# Editing a nanobody against a putative pterin-4-alpha-carbinolamine dehydratase

Our target is a putative pterin-4-alpha-carbinolamine dehydratase from Cyanophyceae.

Target sequence: MSELLSEASIKEKISSLTDWDKIGTSLRRTKKLENFVEAIAFVNKLVEPAEVANHHPDISISYNKVTINLTTHDAGGLTQKDFDLAKVISQIE

Starting nanobody, numbered sequentially along the chain: QVQLVESGGGLVQAEGSLRLSCLVSGDISIILLWGWYRQAPGKQREFVARIIFGETIDYADSVRGRFTISKDNSKKTLYLQMGSLQPEDTAVYYCRLLSARDYWGQGTQVTVSS

Computed backbone of the complex, before any changes:
């Protein structure tokens, strides 16, 4: 079972993540794609990483913008699982 | 660019052992999944063993207790120690590395004779 990260640990870990913000108890990233087709293609690339990690982000699509939110609901905040998956997602084109 | 090269396959008698290796070349910043899959003639490729985020090890039921997956990060190598081999283990064995991209090796043939 994943444990909540301390605020000090979160501060350190988020400093190494580009394009992600801490919003409340979540990590959030918005990626702008060229068009809707590319936005859907990007979202499809998130499926297997989330399934393999057994950790699933909240995803919203607004035309060419994809917003990804990561949190560990059962823990009520951020855990190492959130940061691990965020790192993988950061490198998905 | 990332490449995976498997080695260690061959012909072995039933109840024998083999050790497969998978060498990674190129830069990978984070590995989500590093594992072994296999494909027997006329069958779909199937999962064998994997390491998730370098910590969680999973095995297919058919190999649990007989195969052991391990890695050596300093050598950038993944291993599969296969024991108590049976003819049904005959297949091409593939190394897979999933990060932001999905990488597969070209495979190594394992043939188990009776």
């Amino acid at each position: 079972m994943s444990e909540l990260l301390s605020e000090a640990s979160i501060k350190e870990k988020i400093s190494s993540l580009t394009d992600w913000d801490k919003i409340g108890t979540s990590l959030r990233r918005t990626k702008k794609l060229e068009n809707f087709v590319e936005a859907i293609a990007f979202v499809n690339k998130l499926v297997e990483p989330a399934e393999v990690a057994n950790h699933h982000p909240d995803i919203s699509i607004s035309y060419n913008k994809v917003t990804i939110n990561l949190t560990t609901h059962d823990a009520g905040g951020l855990t190492q699982k959130d940061f691990d998956l965020a790192k993988v997602i950061s490198q998905i084109e | 660019q990332v490449q995976l090269v498997e080695s260690g396959g061959g012909l072995v008698q039933a109840e024998g052992s083999l050790r497969l290796s998978c060498l990674v070349s190129g830069d990978i910043s984070i590995i989500l999944l590093w594992g072994w899959y296999r494909q027997a003639p006329g069958k779909q490729r199937e999962f064998v063993a994997r390491i998730i985020f370098g910590e969680t090890i999973d095995y297919a039921d058919s190999v649990r207790g007989r195969f052991t997956i391990s890695k050596d990060n300093s050598k950038k190598t993944l291993y599969l120690q296969m024991g108590s081999l049976q003819p049904e283990d005959t297949a091409v064995y593939y190394c897979r590395l999933l990060s932001a991209r999905d990488y597969w090796g070209q495979g190594t043939q394992v043939t188990v004779s009776s």

Every complex here is a computer model, and every binding outcome is a prediction, not a measurement.

## Ile28Ala + Ser29Asp

We begin in the binder's CDR1, where Ser29 hydrogen-bonds to target Gln91 and Ile28 makes no lasting contact. Predicted affinity decreases, so the starting design remains the running best. The variant has no reliable placement. Perhaps Ile28 supports the loop's shape, but we cannot separate the edits.

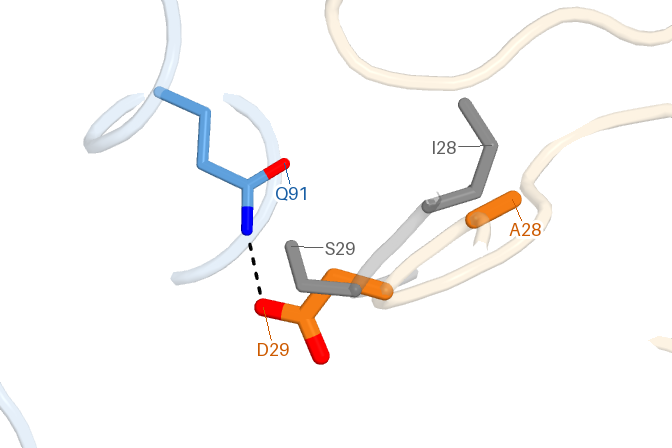
Ile28Ala + Ser29Asp near target Gln91, with old side chains gray, new ones orange and target residues blue. In every panel, a dashed line is a polar contact in that particular model; only those that persist from model to model count as bonds in the text.

## Ser29Asp + Ile30Thr

Here the same edit to the binder's Gln91 partner accompanies one at Ile30, which rests against target Lys87 and Val88. Predicted affinity is essentially unchanged, and neither edit is kept. Asp29 touches Gln91 without the hydrogen bond, Thr30 retains only Val88, and binder Leu98 loses target Val52. Aspartate can evidently be tolerated, which casts suspicion on the earlier Ile28Ala.

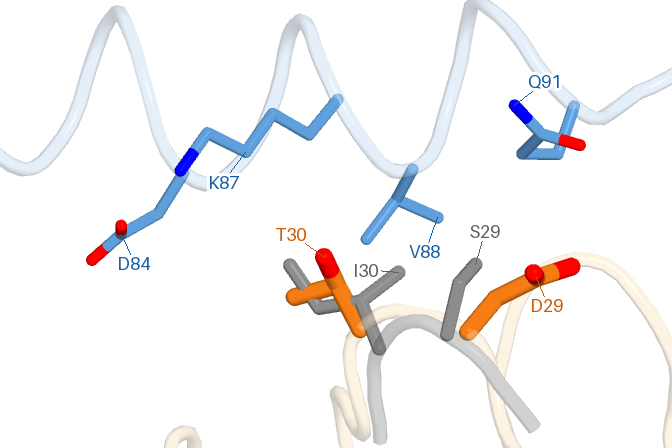
Ser29Asp + Ile30Thr beside target Lys87, Val88 and Gln91.

## Ser29Asn + Arg96His

Now we change Ser29, with its bond to target Gln91, and CDR3's Arg96, which forms a salt bridge with target Glu48. Predicted affinity decreases sharply, and no dependable pose emerges. Histidine is shorter and mostly neutral, so it probably cannot maintain the bridge, though that need not explain the whole loss.

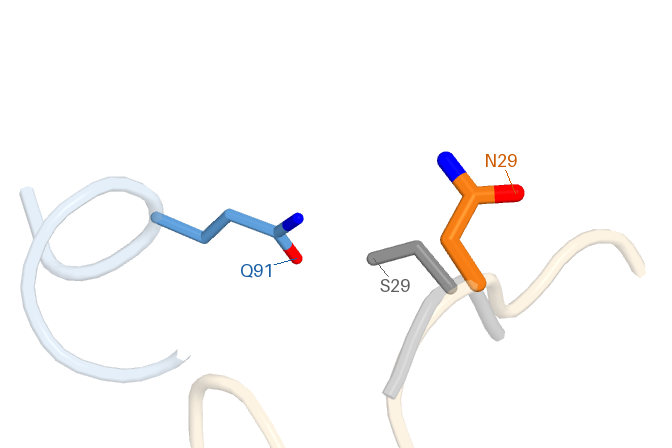
Ser29Asn near target Gln91, overlaid on the earlier pose.

## Ile30Phe + Leu32Phe + Phe53Lys

Binder Ile30 contacts target Lys87 and Val88, and Leu32 covers Pro49, Val52 and Ala53. CDR2's Phe53 lies against target Ala53, Asp84 and Val88. The result is a large decrease in predicted affinity, with the placement uncertain. The new rings may crowd the target's helices, while lysine gives up a flat packing surface.

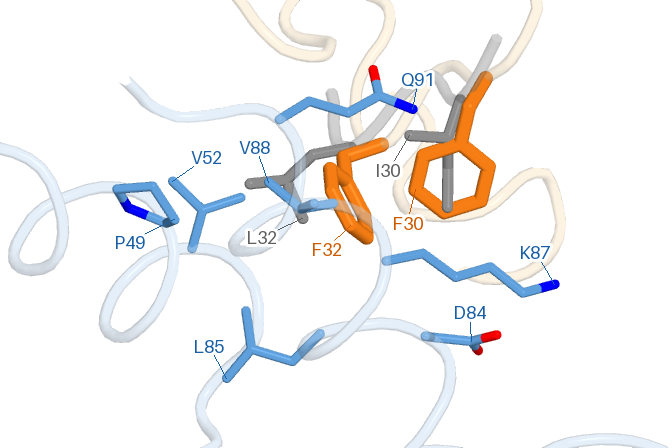
Ile30Phe and Leu32Phe near target Pro49, Val52 and Val88, overlaid on the earlier pose.

## Leu32Arg + Phe53Leu

Binder Leu32 and Phe53 both meet target Ala53, with the leucine also reaching Pro49 and Val52. With both replaced, predicted affinity decreases steeply. The model finds no convincing arrangement, plausibly because arginine brings a charge onto a nonpolar patch.

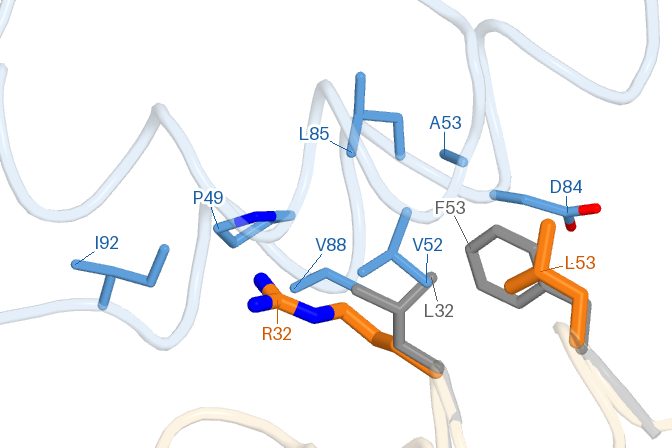
Leu32Arg + Phe53Leu near target Pro49, Ala53 and Val88, overlaid on the earlier pose.

## Leu32Asp + Leu98Asp + Ser99Asp

Binder Leu32 sits on that same patch. In CDR3, Leu98 leans on target Glu48 and Val52, and Ser99 grazes Val88. Predicted affinity decreases greatly, and the pose is unresolved. Carboxylates are costly to bury, and these could also repel Glu48.

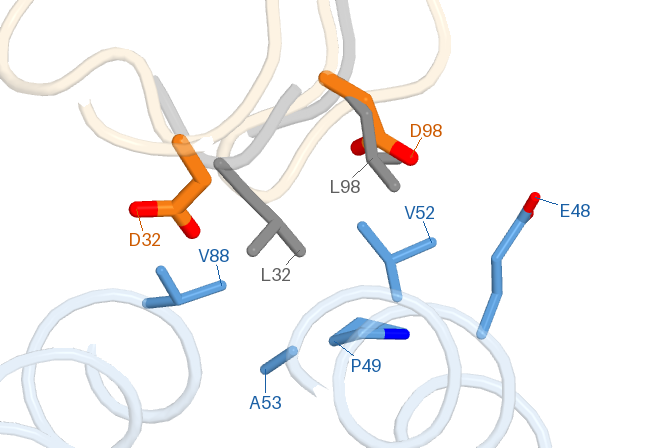
Leu32Asp and Leu98Asp near target Glu48, Pro49 and Val52, overlaid on the earlier pose.

## Ile52Glu + Ala100Leu + Asp102Tyr

Binder Ile52, in CDR2, brushes target Val52. In CDR3, Ala100 nestles against target Gln91 and Ile92, and Asp102 sits near the like-charged Glu48. We see a large decrease in predicted affinity, without a trustworthy pose. Removing a repulsion should help, but a charge beside Val52 or extra bulk at position 100 may outweigh it.

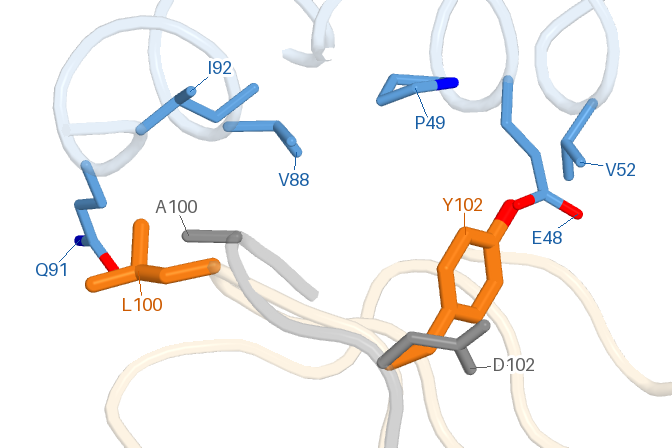
Ala100Leu and Asp102Tyr near target Glu48, Gln91 and Ile92, overlaid on the earlier pose.

## Leu32Ser + Phe53Leu + Leu98Lys

Together, these binder residues cover target Pro49, Val52, Ala53 and Val88, along with Glu48 and Asp84. Predicted affinity decreases heavily, and the placement is doubtful. Lysine could in principle pair with Glu48, but the combined edits probably sacrifice too much hydrophobic packing.

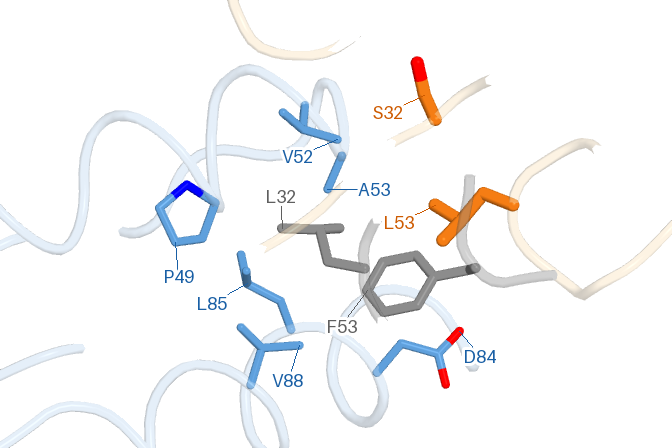
Leu32Ser and Phe53Leu beside target Pro49, Ala53 and Val88.

## Ser29Glu + Arg96Tyr

We return to the binder's hydrogen bond from Ser29 to target Gln91 and its salt bridge from Arg96 to target Glu48. Predicted affinity increases, making this variant the running best.

Glu29 now lies against target Lys87 and forms a salt bridge with it, while Tyr96 only skims Glu48. Binder Phe53 trades target Val88 for Lys81, and Leu32 loses Val52. Glutamate's extra length may allow a pairing that aspartate did not make, although neither edit is tested alone. Clearly, the model can do without the Arg96 bridge here.

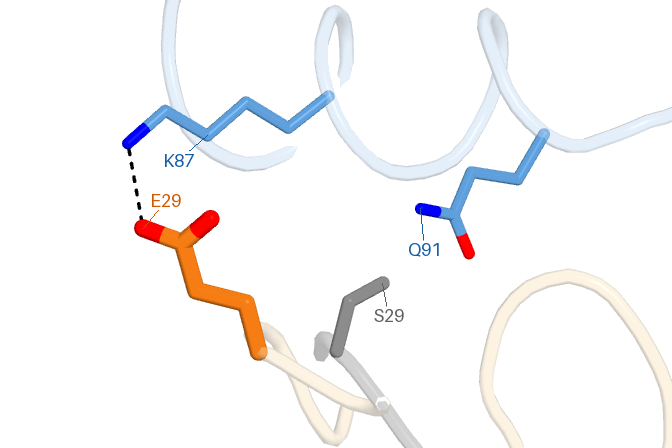
Ser29Glu beside target Lys87 and Gln91.

## Ile30Gln + Phe53Asn

In this running best, binder Ile30 touches target Asp84, Lys87 and Val88, and Phe53 touches Ala53, Lys81 and Asp84. Predicted affinity decreases substantially, with no settled pose. Amides can hydrogen-bond, but likely replace the nonpolar surfaces poorly.

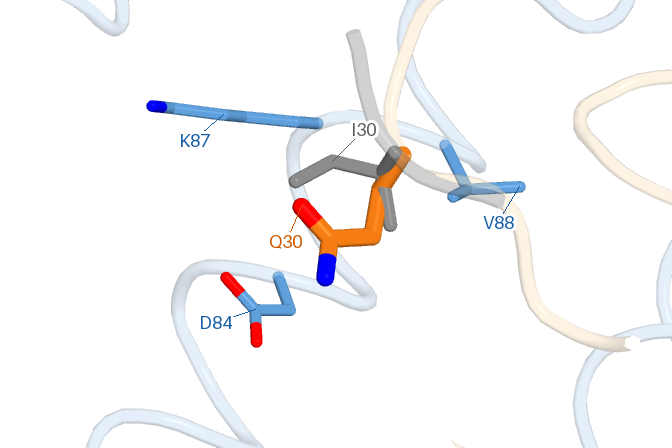
Ile30Gln near target Asp84, Lys87 and Val88, overlaid on the earlier pose.

## Ile52Trp + Ala100Pro

Binder Ile52 now rests on target Val52, and Ala100 still meets Gln91 and Ile92. A steep decrease in predicted affinity follows, and the model cannot place the variant reliably. Tryptophan may be too large, or proline may distort CDR3.

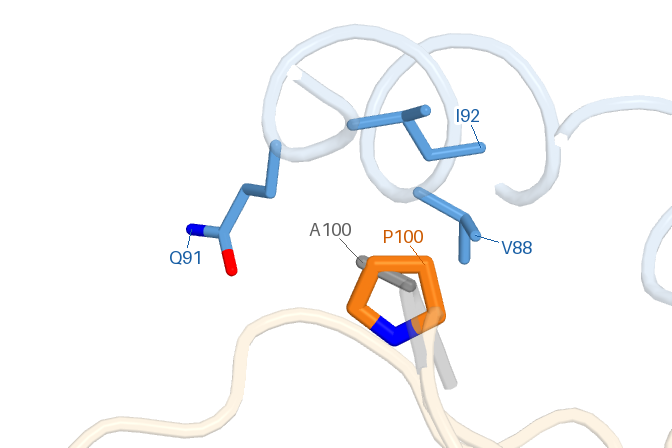
Ala100Pro near target Gln91 and Ile92, overlaid on the earlier pose.

## Ile30Val + Trp34Arg + Phe53Tyr

Again we edit binder Ile30, against target Asp84, Lys87 and Val88, and Phe53, against Ala53, Lys81 and Asp84. Trp34, in CDR1, has no consistent partner. This time predicted affinity increases, and all three edits enter the running best.

Val30 preserves isoleucine's contacts. Tyr53 preserves the ring's contacts and adds a hydrogen bond to Asp84, an appealing explanation, though the edits are not separated. Arg34 also lacks a steady partner, so contacts tell us nothing about its contribution.

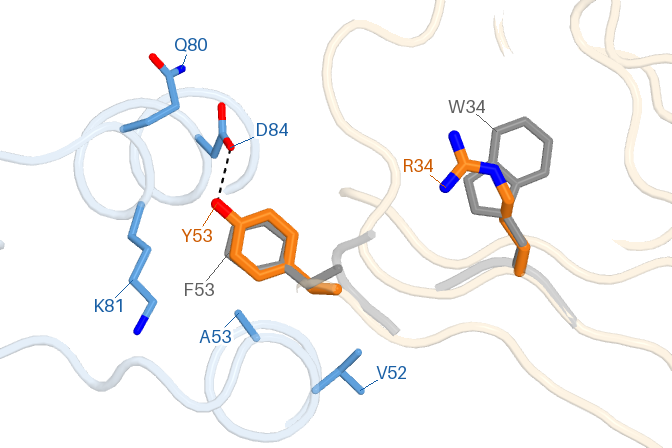
Phe53Tyr and Trp34Arg, shown with target Ala53, Lys81 and Asp84.

## Leu33Tyr + Tyr53Arg

Binder Leu33, in CDR1, contacts target Val52, while Tyr53 holds its bond to Asp84. Predicted affinity decreases dramatically, leaving no credible pose. Arginine might pair with Asp84, but it would also approach target Lys81, and tyrosine may be too bulky at position 33.

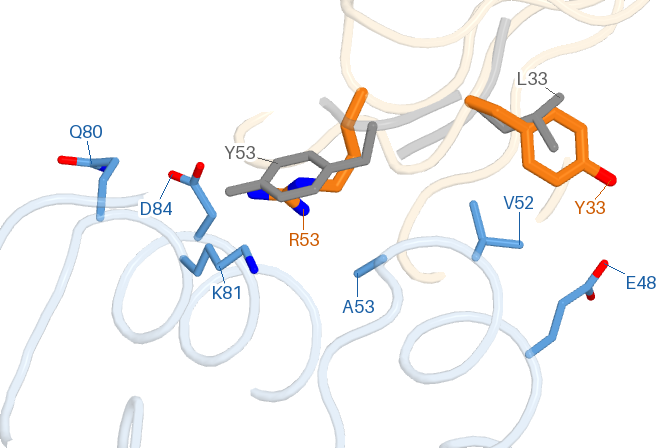
Leu33Tyr + Tyr53Arg near target Val52, Lys81 and Asp84, overlaid on the earlier pose.

## Tyr96Arg + Asp102Ser

Binder Tyr96 only skims target Glu48, and Asp102 now has no persistent contact. Predicted affinity increases, and this variant becomes the running best.

Arg96 restores the salt bridge to Glu48, which Ser102 touches lightly. The edits likely cooperate: one supplies a positive partner, and the other removes the negative charge that sat near Glu48 in the starting design.

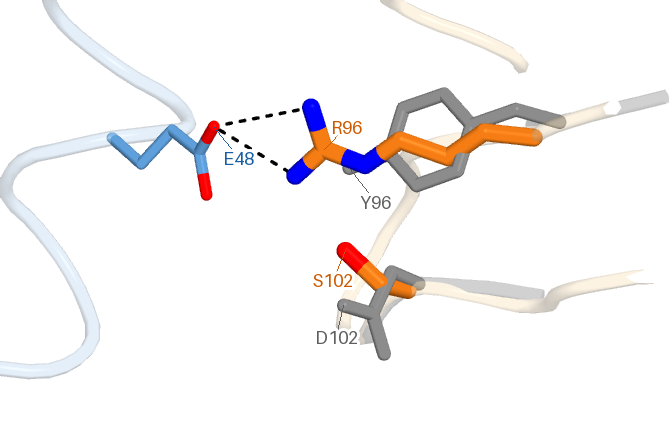
Tyr96Arg + Asp102Ser beside target Glu48.

## Ile52Arg + Tyr53Phe + Ser99Asp

Binder Ile52 contacts target Val52, Tyr53 bonds to Asp84, and Ser99 brushes Pro49 and Val88. There is a large decrease in predicted affinity, and the pose is uncertain. Phenylalanine cannot make the hydrogen bond, but earlier designs accommodated it, so the new charges beside nonpolar residues are likelier causes.

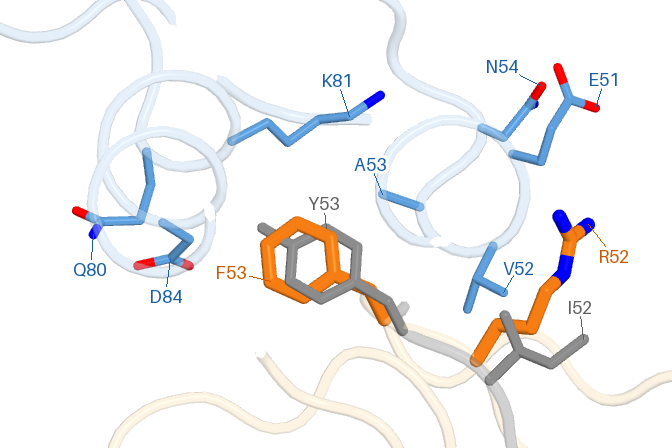
Ile52Arg and Tyr53Phe near target Val52, Ala53 and Asp84.

## Leu32Trp + Ala100Gln

Binder Leu32 now lies against target Pro49 and Val88, and Ala100 against Gln91 and Ile92. Predicted affinity decreases sharply. No reliable arrangement appears, perhaps because both replacements need more room than this surface offers.

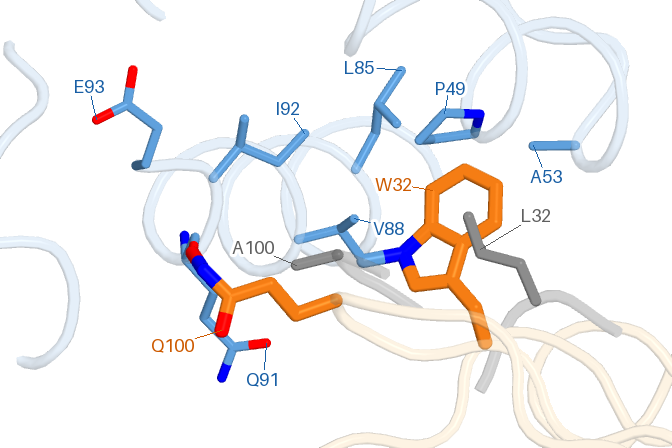
Leu32Trp + Ala100Gln near target Pro49, Val88, Gln91 and Ile92.

## Leu33Phe + Tyr53Asp

Here we change binder Leu33, on target Val52, and Tyr53, on Ala53, Lys81 and Asp84. The variant shows a major decrease in predicted affinity and no clear placement. Aspartate removes the ring and may repel Asp84, which leaves phenylalanine's own effect unknown.

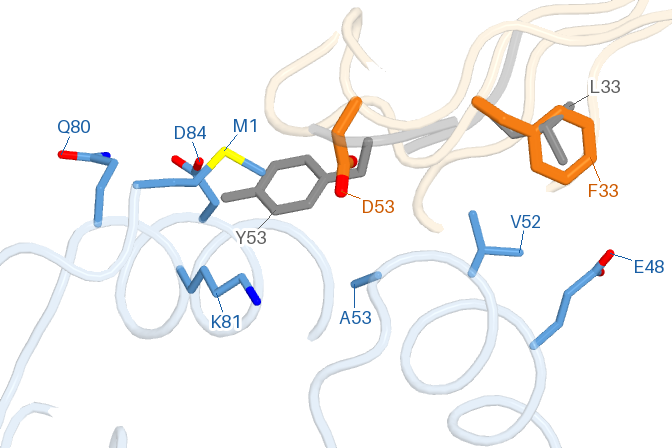
Leu33Phe + Tyr53Asp near target Val52 and Asp84, overlaid on the earlier pose.

## Leu32Tyr + Tyr53Gly + Ser99Thr

Binder Leu32 and, more lightly, Ser99 touch target Pro49 and Val88, while Tyr53 spans Ala53, Lys81 and Asp84. Predicted affinity decreases greatly, without a dependable pose. Glycine leaves no side chain to pack, and a ring at position 32 may again cause crowding.

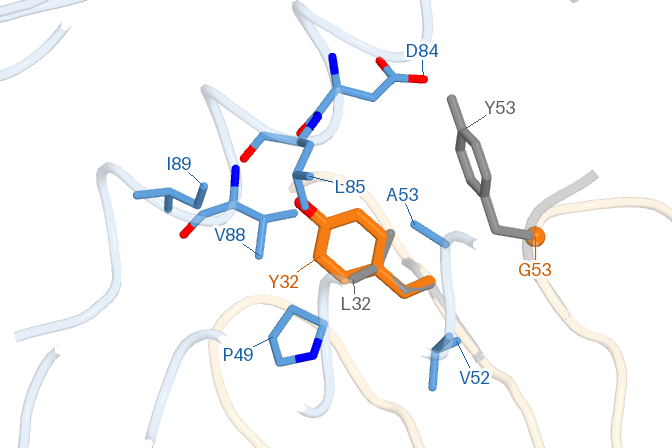
Leu32Tyr and Tyr53Gly near target Pro49, Ala53 and Asp84, overlaid on the earlier pose.

## Glu29Asp + Tyr53Lys + Ser99Arg

Binder Glu29 pairs with target Lys87, Tyr53 bonds to Asp84, and Ser99 grazes Pro49 and Val88. Once more predicted affinity decreases steeply, and the placement is unresolved. Aspartate may fall short of Lys87, lysine lacks the ring, and arginine brings bulk and charge to a nonpolar spot.

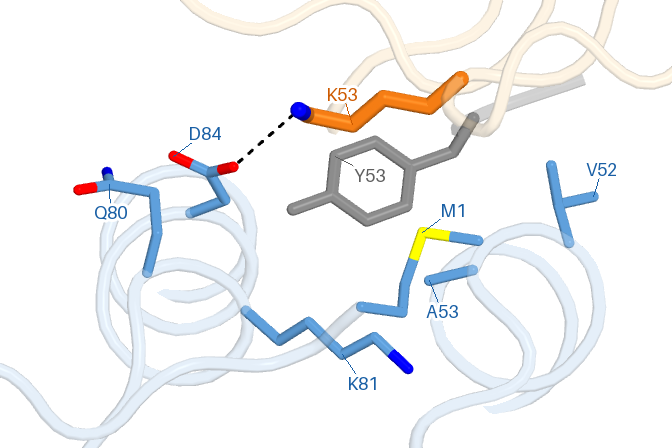
Tyr53Lys near target Ala53, Lys81 and Asp84.

## What this target wants from a binder

The overall best comes from the Tyr96Arg + Asp102Ser variant. Relative to the start it carries Ser29Glu + Ile30Val + Trp34Arg + Phe53Tyr + Asp102Ser, with Arg96 restored. Its predicted affinity is far higher, and its interface is modeled with confidence.

Final sequence: QVQLVESGGGLVQAEGSLRLSCLVSGDIEVILLRGWYRQAPGKQREFVARIIYGETIDYADSVRGRFTISKDNSKKTLYLQMGSLQPEDTAVYYCRLLSARSYWGQGTQVTVSS

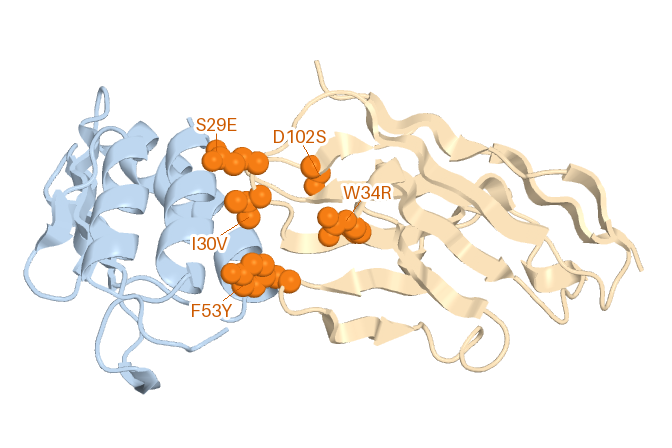
The final complex, with the target pale blue, the binder pale orange and side chains that differ from the start as orange spheres.

The predictions favor a close hydrophobic fit to a mostly helical surface. Binder Leu32 covers target Pro49 and Val88, while Leu33, Ile52 and Leu98 gather around target Val52. A compact, branched side chain at binder position 30 meets Val88, and a small alanine at 100 fits against Gln91 and Ile92.

Around that center, they favor matched polar partners: binder Glu29 for target Lys87, and Arg96 for target Glu48, with a neutral residue at binder position 102. Binder position 53 appears to need an aromatic ring, preferably tyrosine, which can also bond to target Asp84.

The predictions argue against adding charges or large rings to the aliphatic center, enlarging binder Ala100, or removing the ring at 53. Because every variant combines edits, these preferences are inferred from patterns, and each still needs testing on its own.